# Side-chain changes in a nanobody against a DUF982 protein

The target, a DUF982 domain-containing protein from Phyllobacteriaceae: MNDRMFDSPVFVKSGDSLIQEIACLEDALEFLYAWPKNRRGTIFETALRACQRAFDGGYPLTAARDAFSGFARSVKILEDVSMPLPWMTGKGGRGGGLTV

The starting nanobody (VHH): QVQLVESGGGSVQAGGSLRLSCAASGRDVDNYIFAWFRQAPGKERENVAVISVIGLKIYYAESVKGRFTISRDNAKNTVYLQMNSLKPEDTAVYYCAAQKFPAALHQFSEEYAYWGQGTQVTVSS

Computed backbone of the complex, before any changes:
Amino acid sequence: MNDRMFDSPVFVKSGDSLIQEIACLEDALEFLYAWPKNRRGTIFETALRACQRAFDGGYPLTAARDAFSGFARSVKILEDVSMPLPWMTGKGGRGGGLTV
Amino acid sequence: QVQLVESGGGSVQAGGSLRLSCAASGRDVDNYIFAWFRQAPGKERENVAVISVIGLKIYYAESVKGRFTISRDNAKNTVYLQMNSLKPEDTAVYYCAAQKFPAALHQFSEEYAYWGQGTQVTVSS
């Protein structure tokens, strides 16, 4: 069991028709650290800080997920998926990205 | 636009250790996932280990778990493979490979865009 697993994943757009699954704090942190440095605003910094604090055990996991989702929405990459597509739920694994 | 140079290969007796390095240069190399692959004579190239952009997610091939450790130093743009308890079956050319994030941690060589020239590791009985 992964103590840093979100209750539900956050799905983000990554290119043309690809959707990336952000299922845990590690996924979120990897995504945030790869975000272009010249496009990091206040909402980005809030999400990064929240995820860092939650990773260190000093901040609620659900609040960190919400902060990440707010960042994704603010940069217009949040994918609102009301039902996971079969390939998005992955059998046995919740990775940081999807491959075609 | 990304170049990878491996070093640290050589010959060692079984049970010994080696540390491979992969120096990455180019634009935005701190946003790449890295992997080590190896290829023994007459065999297919196989994945050894994969490391995510900041190292929070790592994969190892079952044959090397507990013996090999992948790590990275983003300040130096260098990826390492610490190989302990080496066996003759670890004899191969070891390759560093890179793919720009976002990308999944892939075990398949065709998912990696950039490759080093390789460094020989020979483990004698």
């Amino acid at each position: 069991m992964n103590d840093r697993m979100f209750d539900s994943p956050v799905f983000v757009k990554s290119g043309d028709s690809l959707i990336q699954e952000i299922a845990c704090l590690e996924d979120a942190l990897e995504f945030l650290y790869a975000w272009p440095k010249n496009r990091r605003g206040t909402i980005f910094e809030t999400a990064l800080r929240a995820c860092q604090r939650a990773f260190d055990g000093g901040y609620p996991l659900t609040a960190a997920r919400d902060a990440f989702s707010g960042f994704a929405r603010s940069v217009k990459i949040l994918e609102d998926v009301s039902m996971p597509l079969p390939w998005m739920t992955g059998k046995g694994g919740r990775g940081g990205g999807l491959t075609v | 636009q990304v170049q990878l140079v491996e070093s640290g290969g050589g010959s060692v007796q079984a049970g010994g250790s080696l540390r491979l390095s992969c120096a990455a240069s180019g634009r935005d190399v701190d946003n790449y996932i890295f992997a080590w692959f190896r290829q023994a004579p007459g065999k297919e190239r196989e994945n050894v280990a994969v490391i995510s952009v900041i190292g929070l997610k790592i994969y190892y091939a079952e044959s090397v778990k507990g013996r090999f450790t992948i790590s990275r130093d983003n300040a130096k743009n260098t990826v390492y493979l610490q190989m302990n308890s080496l066996k003759p079956e670890d004899t191969a050319v070891y390759y560093c490979a890179a793919q720009k994030f976002p990308a999944a941690l892939h075990q398949f060589s065709e998912e990696y865009a950039y490759w080093g020239q390789g460094t020989q590791v020979t483990v004698s009985s």

Residues are numbered sequentially along each chain, without an antibody scheme. The site centered on the target's helical residues E26, D27, L29, E30, F31, Y33, A34 and F55, flanked by Q20 in a strand and C24, W35, K37 and R40 in loops. The binder's CDR2 surrounded target E30, CDR1 reached K37, and CDR3 met F31 and A34.

All structures and outcomes here were computed, and none was tested by experiment. Each variant was compared with the baseline, the best design up to that point. Changed positions always belong to the binder.

## I to P at position 54

In CDR2, I54 lay against target L29, E30 and Y33, with a backbone hydrogen bond to E30. With proline, the variant came out far behind in the prediction and had no reliable placement. Proline lacks an amide hydrogen and restricts the backbone, so it probably disrupted both the bond and the fit.

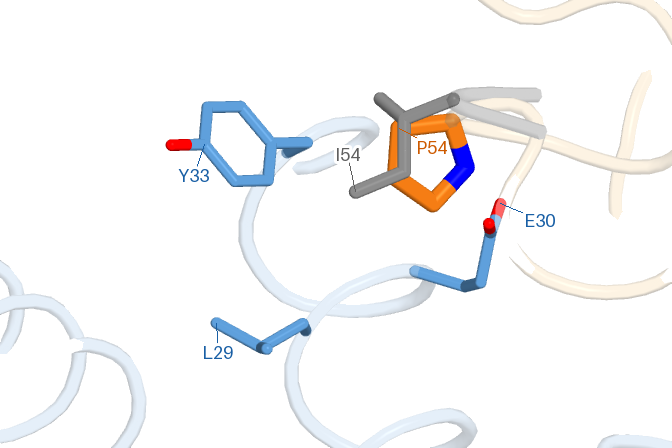
I to P at position 54, overlaid on the baseline pose near target L29, E30 and Y33, with the old side chain gray, the new one orange and target residues blue. Throughout, dashed lines are the polar contacts of just the one model drawn; a bond that most other predictions lack is treated as absent in the text.

## I to D at position 54, F to V at position 101

This variant replaced I54 along with CDR3's F101, which rested on target F31 and A34. The calculation strongly disfavored it and left its position uncertain. Aspartate could repel target E30, while valine offers less packing surface; either might have been responsible.

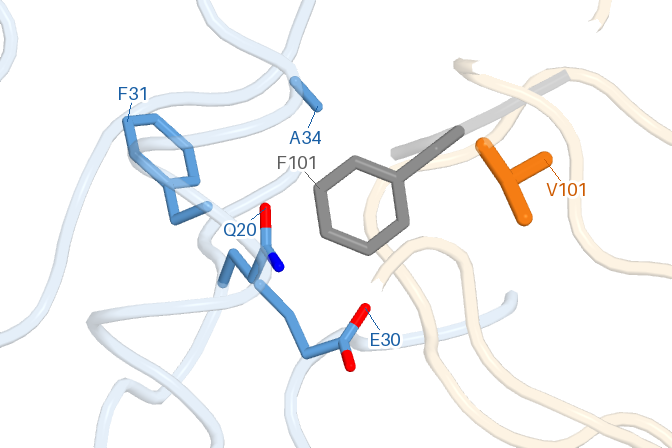
F to V at position 101, overlaid on the baseline pose near target Q20, E30, F31 and A34.

## N to F at position 31, P to V at position 102

N31 in CDR1 grazed target Y33 and A34, and P102 in CDR3 touched S14. The predicted effect was negative, and no dependable complex emerged. Phenylalanine may have been too bulky, though the changes were not separated.

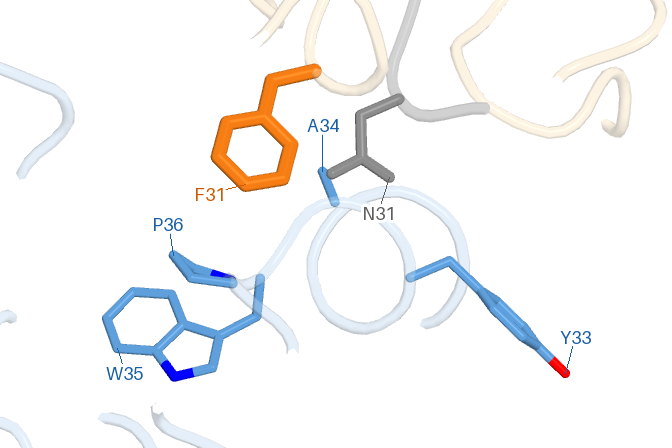
N to F at position 31, with target Y33, A34, W35 and P36.

## L to Q at position 56

L56 in CDR2 nestled among target E26, L29, E30 and F55, and its backbone bonded to E30. Glutamine fell far behind in the prediction, without a trustworthy pose. A polar amide was probably a poor partner for the nonpolar L29 and F55.

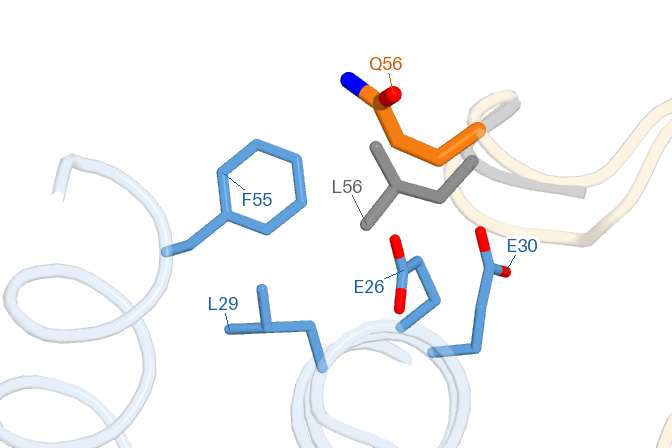
L to Q at position 56, overlaid on the baseline pose near target E26, L29, E30 and F55.

## G to Y at position 55, P to A at position 102

The binder's G55 made a backbone hydrogen bond to target E30, while P102 touched S14. The pair was heavily disfavored by the calculation, which could not place it with confidence. The CDR2 turn may need glycine's small size and flexibility, but alanine's share was unknown.

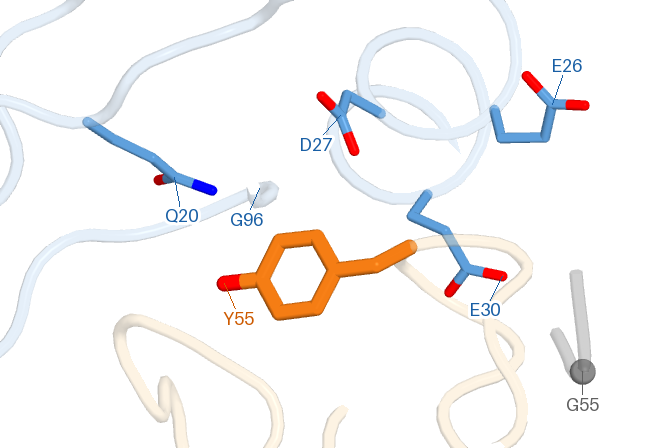
G to Y at position 55, overlaid on the baseline pose near target E26, D27 and E30.

## K to Y at position 57

K57 in CDR2 touched target E26 and formed a salt bridge with D27. Tyrosine came out ahead in the prediction and entered the baseline. It lay across E26, D27 and E30 and hydrogen-bonded to D27, including its backbone. A broad ring with a polar tip apparently outweighed an exposed charge pair.

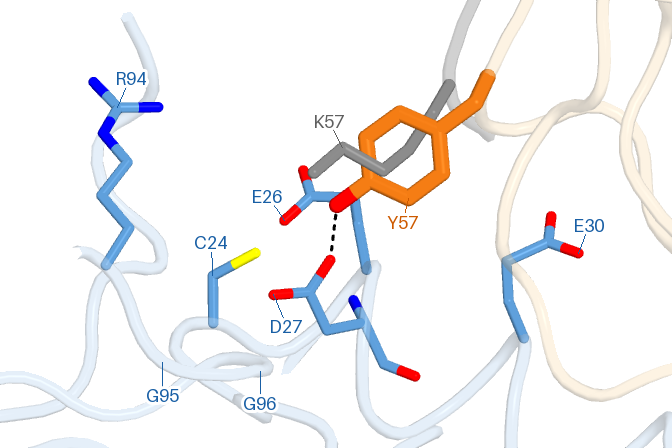
K to Y at position 57, with target C24, E26, D27 and E30.

## D to Q at position 30

The binder's D30, in CDR1, formed a salt bridge with target K37. Glutamine had a large negative predicted effect and gave no settled binding mode. Being neutral and longer, it presumably could not replace that pairing.

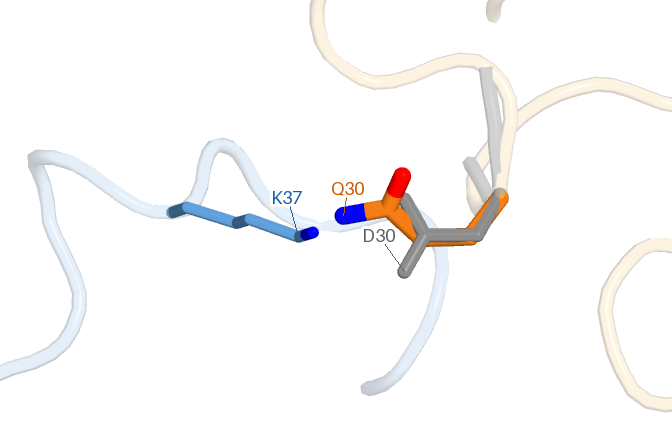
D to Q at position 30, overlaid on the baseline pose near target K37.

## S to D at position 52, Y to N at position 57

S52 in CDR2 touched and hydrogen-bonded to target E30, while Y57 covered E26, D27 and E30. This variant finished well behind in the prediction, its placement unresolved. It put a negative charge beside E30 and removed the ring, both plausible costs.

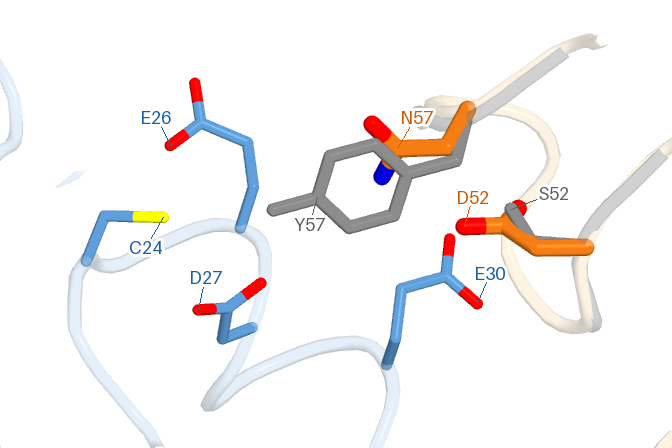
S to D at position 52 and Y to N at position 57, overlaid on the baseline pose near target E26, D27 and E30.

## N to D at position 31, L to I at position 56

In this baseline, N31 touched target K37, and L56 met E26, E30 and F55. The calculation strongly disfavored the combination. Yet D31 formed salt bridges with K37 and R40, and I56 kept leucine's contacts while also reaching L29. The binder's D28 lost its bridge to K37, suggesting competition between the acids, but the contacts did not explain so large a drop.

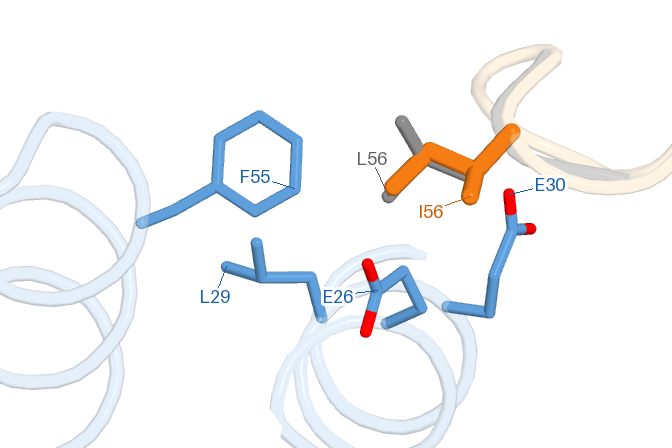
L to I at position 56, with target E26, L29, E30 and F55.

## D to N at position 30

Asparagine replaced the D30 that paired with target K37. The predicted effect was strongly negative, with no reliable pose. Asparagine nearly matches aspartate in shape, so this result and the earlier glutamine both pointed to a need for the charge.

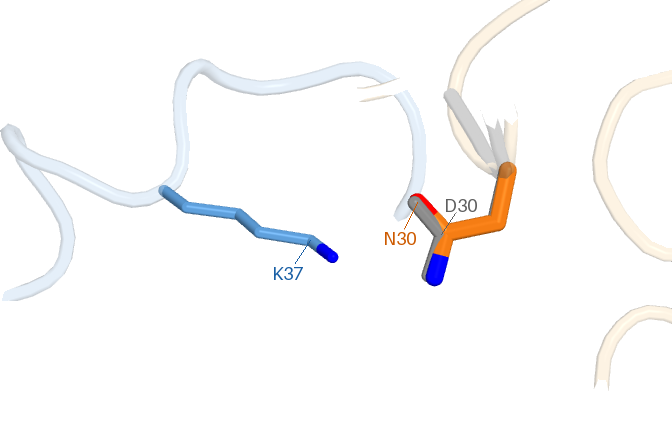
D to N at position 30, overlaid on the baseline pose near target K37.

## D to N at position 28, G to S at position 55

D28 in CDR1 lay against target K37 and formed a salt bridge with it; G55 bonded to E30 through its backbone. The variant came out far behind, and the prediction could not settle its position. Lost charge, a strained turn, or both could account for this.

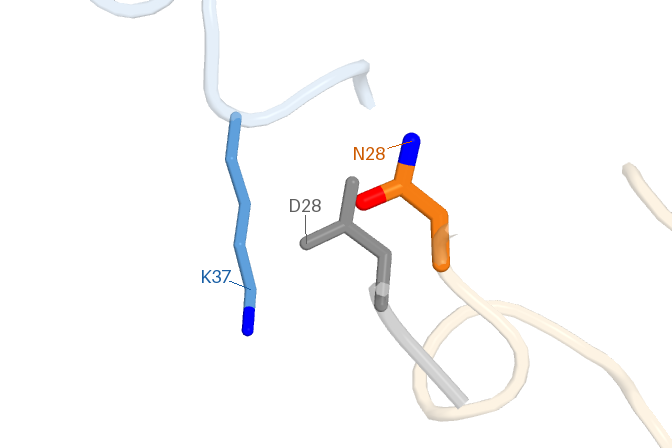
D to N at position 28, with target K37.

## F to Y at position 101, L to M at position 105

By now F101 only brushed target A34, and L105, also in CDR3, had no consistent target contact. The calculation favored this pair, and both changes were carried forward. Y101 hydrogen-bonded to Q20 and the backbone of G95, and contacted Q20, E30, F31, A34 and G96. Binder N31 gained contact with A34, while S52 lost its packing against E30.

M105 still made no lasting contact. The new hydroxyl may therefore have anchored the ring, although neither change was tested alone.

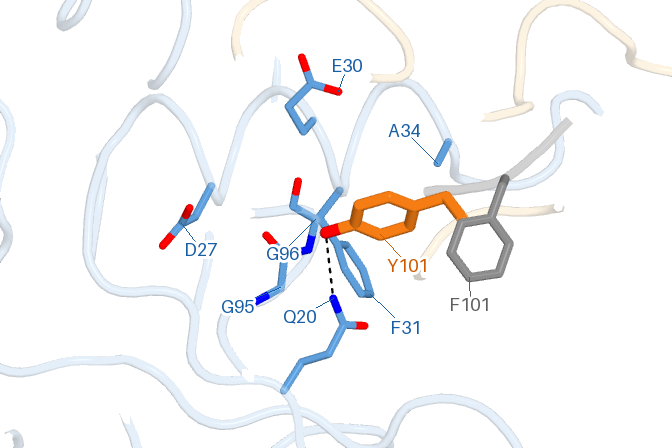
F to Y at position 101, with target Q20, E30, F31, A34, G95 and G96.

## Y to K at position 57

Y57 now touched target E26, E30 and G96 and hydrogen-bonded to D27. Restoring lysine had a negative predicted effect. The D27 salt bridge returned and S52 regained its packing, but V53 lost contact with target A34, and Y101 with E30. Tyrosine seemed to help seat the neighboring residues too.

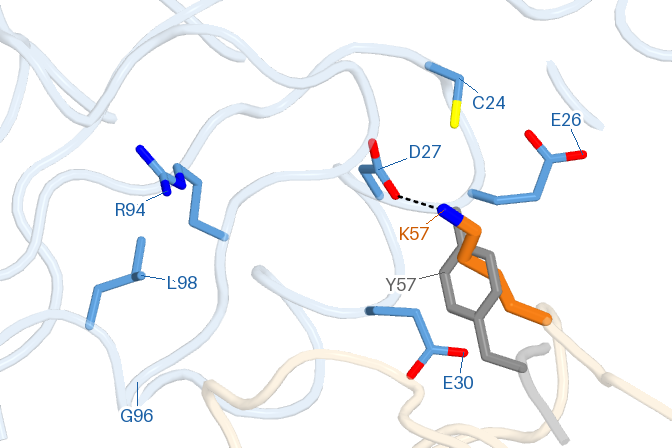
Y to K at position 57, with target E26, D27, E30 and G96.

## N to F at position 31, G to N at position 55

N31 rested on target A34, and G55 kept its backbone bond to E30. The calculation put this variant far behind and found no convincing placement. Crowding at position 31 or disturbance of the CDR2 turn would each fit the earlier results.

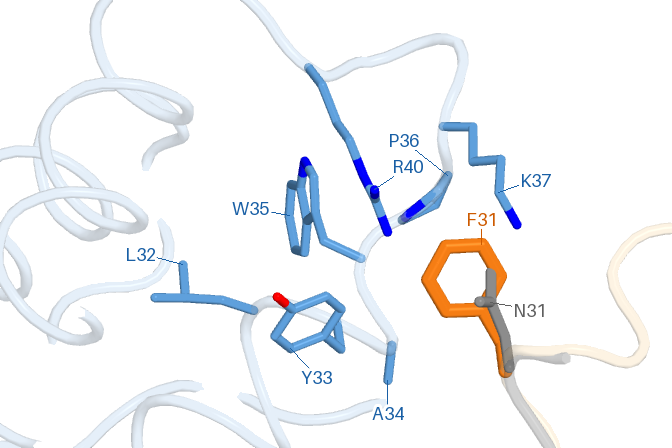
N to F at position 31, overlaid on the baseline pose near target Y33, A34 and K37.

## N to T at position 31, P to S at position 102

N31 touched target A34, while P102 only skimmed S14, Q20 and G96. The predicted effect was positive, and both changes joined the baseline. T31 stayed on A34, and S102 had no persistent contact. The pose shifted: binder D28 gained contact with K37 and A103 with Q20, while H106 left target T99. The benefit may have come from this reseating, and could not be assigned to either change.

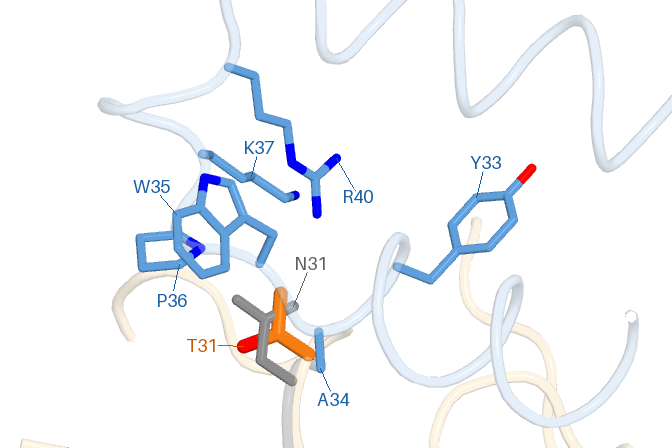
N to T at position 31, with target Y33, A34 and K37.

## V to H at position 53

V53 in CDR2 sat against target Y33 and A34, its backbone bonded to E30. Histidine was strongly disfavored by the calculation. It added a hydrogen bond to E30 but lost Y33, and in the shifted pose Y101 lost target F31. The extra bond apparently did not repay the disturbed packing.

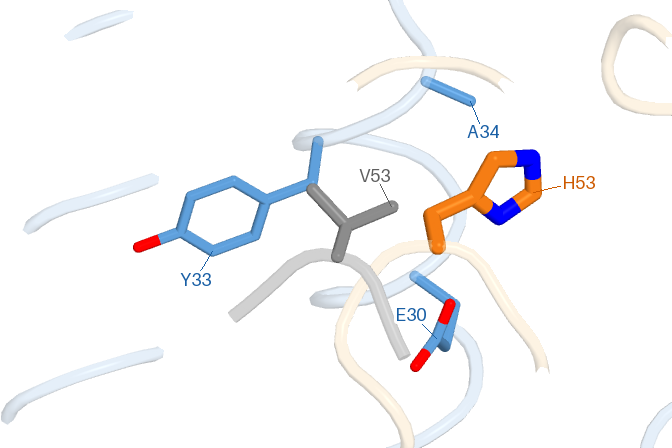
V to H at position 53, with target E30, Y33 and A34.

## D to V at position 28, S to R at position 52

D28 touched target K37, and S52 hydrogen-bonded to E30. Together the changes had a large negative predicted effect, leaving the pose uncertain. Arginine complements E30 in charge but may not have fitted, and valine removed an acid near K37.

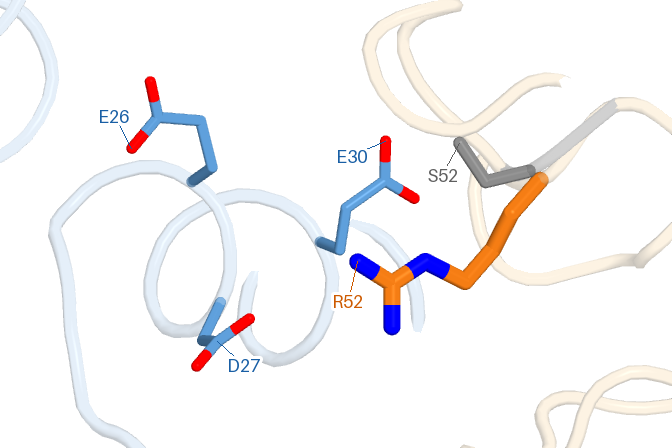
S to R at position 52, overlaid on the baseline pose near target E26, D27 and E30.

## D to E at position 28

Glutamate replaced the D28 that leaned on target K37. The variant came out about level in the prediction, so the baseline kept aspartate. E28 retained the contact and added a hydrogen bond to the K37 backbone. This position seemed to tolerate either acid.

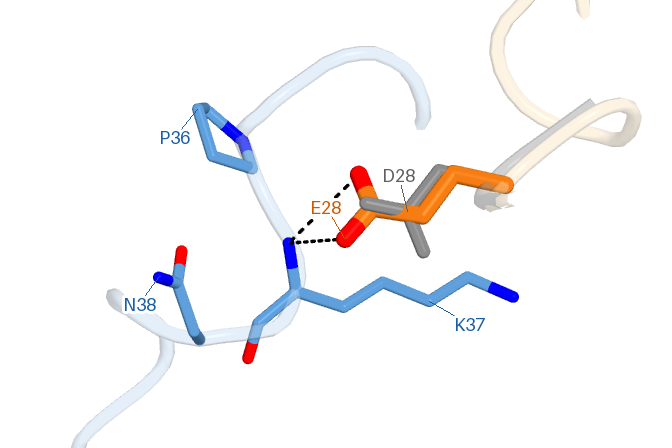
D to E at position 28, with target P36, K37 and N38.

## G to K at position 55, L to K at position 56

Both old residues bonded to target E30 through the backbone, and L56 also lay against E26, L29, E30 and F55. The lysines fell far behind in the prediction, with no credible complex. Matching the helix's negative charge probably could not compensate for altering the turn and its nonpolar contacts.

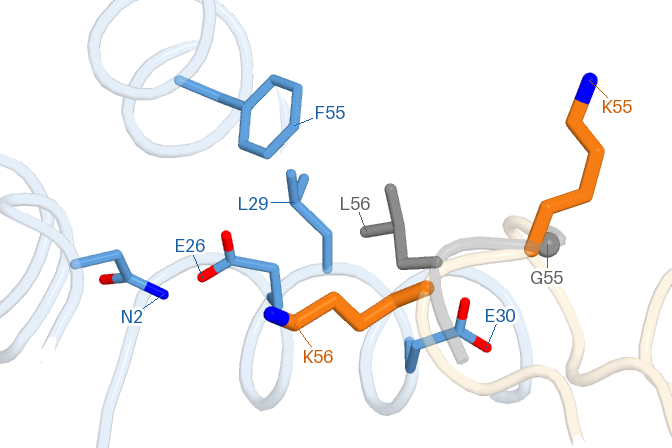
G to K at position 55 and L to K at position 56, overlaid on the baseline pose near target E26, L29, E30 and F55.

## The resulting design

The best design overall: QVQLVESGGGSVQAGGSLRLSCAASGRDVDTYIFAWFRQAPGKERENVAVISVIGLYIYYAESVKGRFTISRDNAKNTVYLQMNSLKPEDTAVYYCAAQKYSAAMHQFSEEYAYWGQGTQVTVSS

It carried N to T at position 31, K to Y at position 57, F to Y at position 101, P to S at position 102 and L to M at position 105. It came out far ahead of the start in the prediction, with a confidently modelled interface.

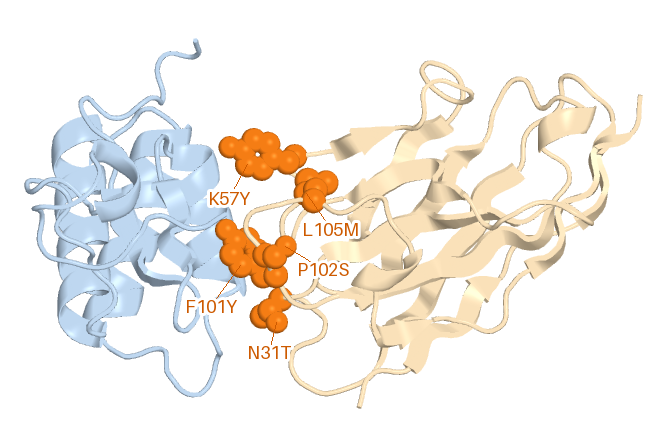
The final complex, with the target pale blue, the binder pale orange and side chains that differ from the start as orange spheres.

## What the predictions favor for this target

The predictions favored a CDR2 that cradled target E30 with the S52 side chain and the backbone of positions 53 to 56. Nonpolar V53, I54 and L56 covered the neighboring target L29, Y33, A34 and F55. G55 appeared worth keeping, although it was never changed alone.

Tyrosine was preferred at binder position 57, facing target E26, D27 and E30. The favored designs also had tyrosine at 101, reaching target Q20, F31 and A34, and a compact threonine at 31, though both arrived with other changes. Target K37 called for aspartate at binder position 30, with either acid tolerated at 28.

The calculations argued against proline at 54, histidine at 53, glutamine at 56 and neutral amides at 30. Added salt bridges or hydrogen bonds did not guarantee better predicted binding, especially when existing contacts were lost.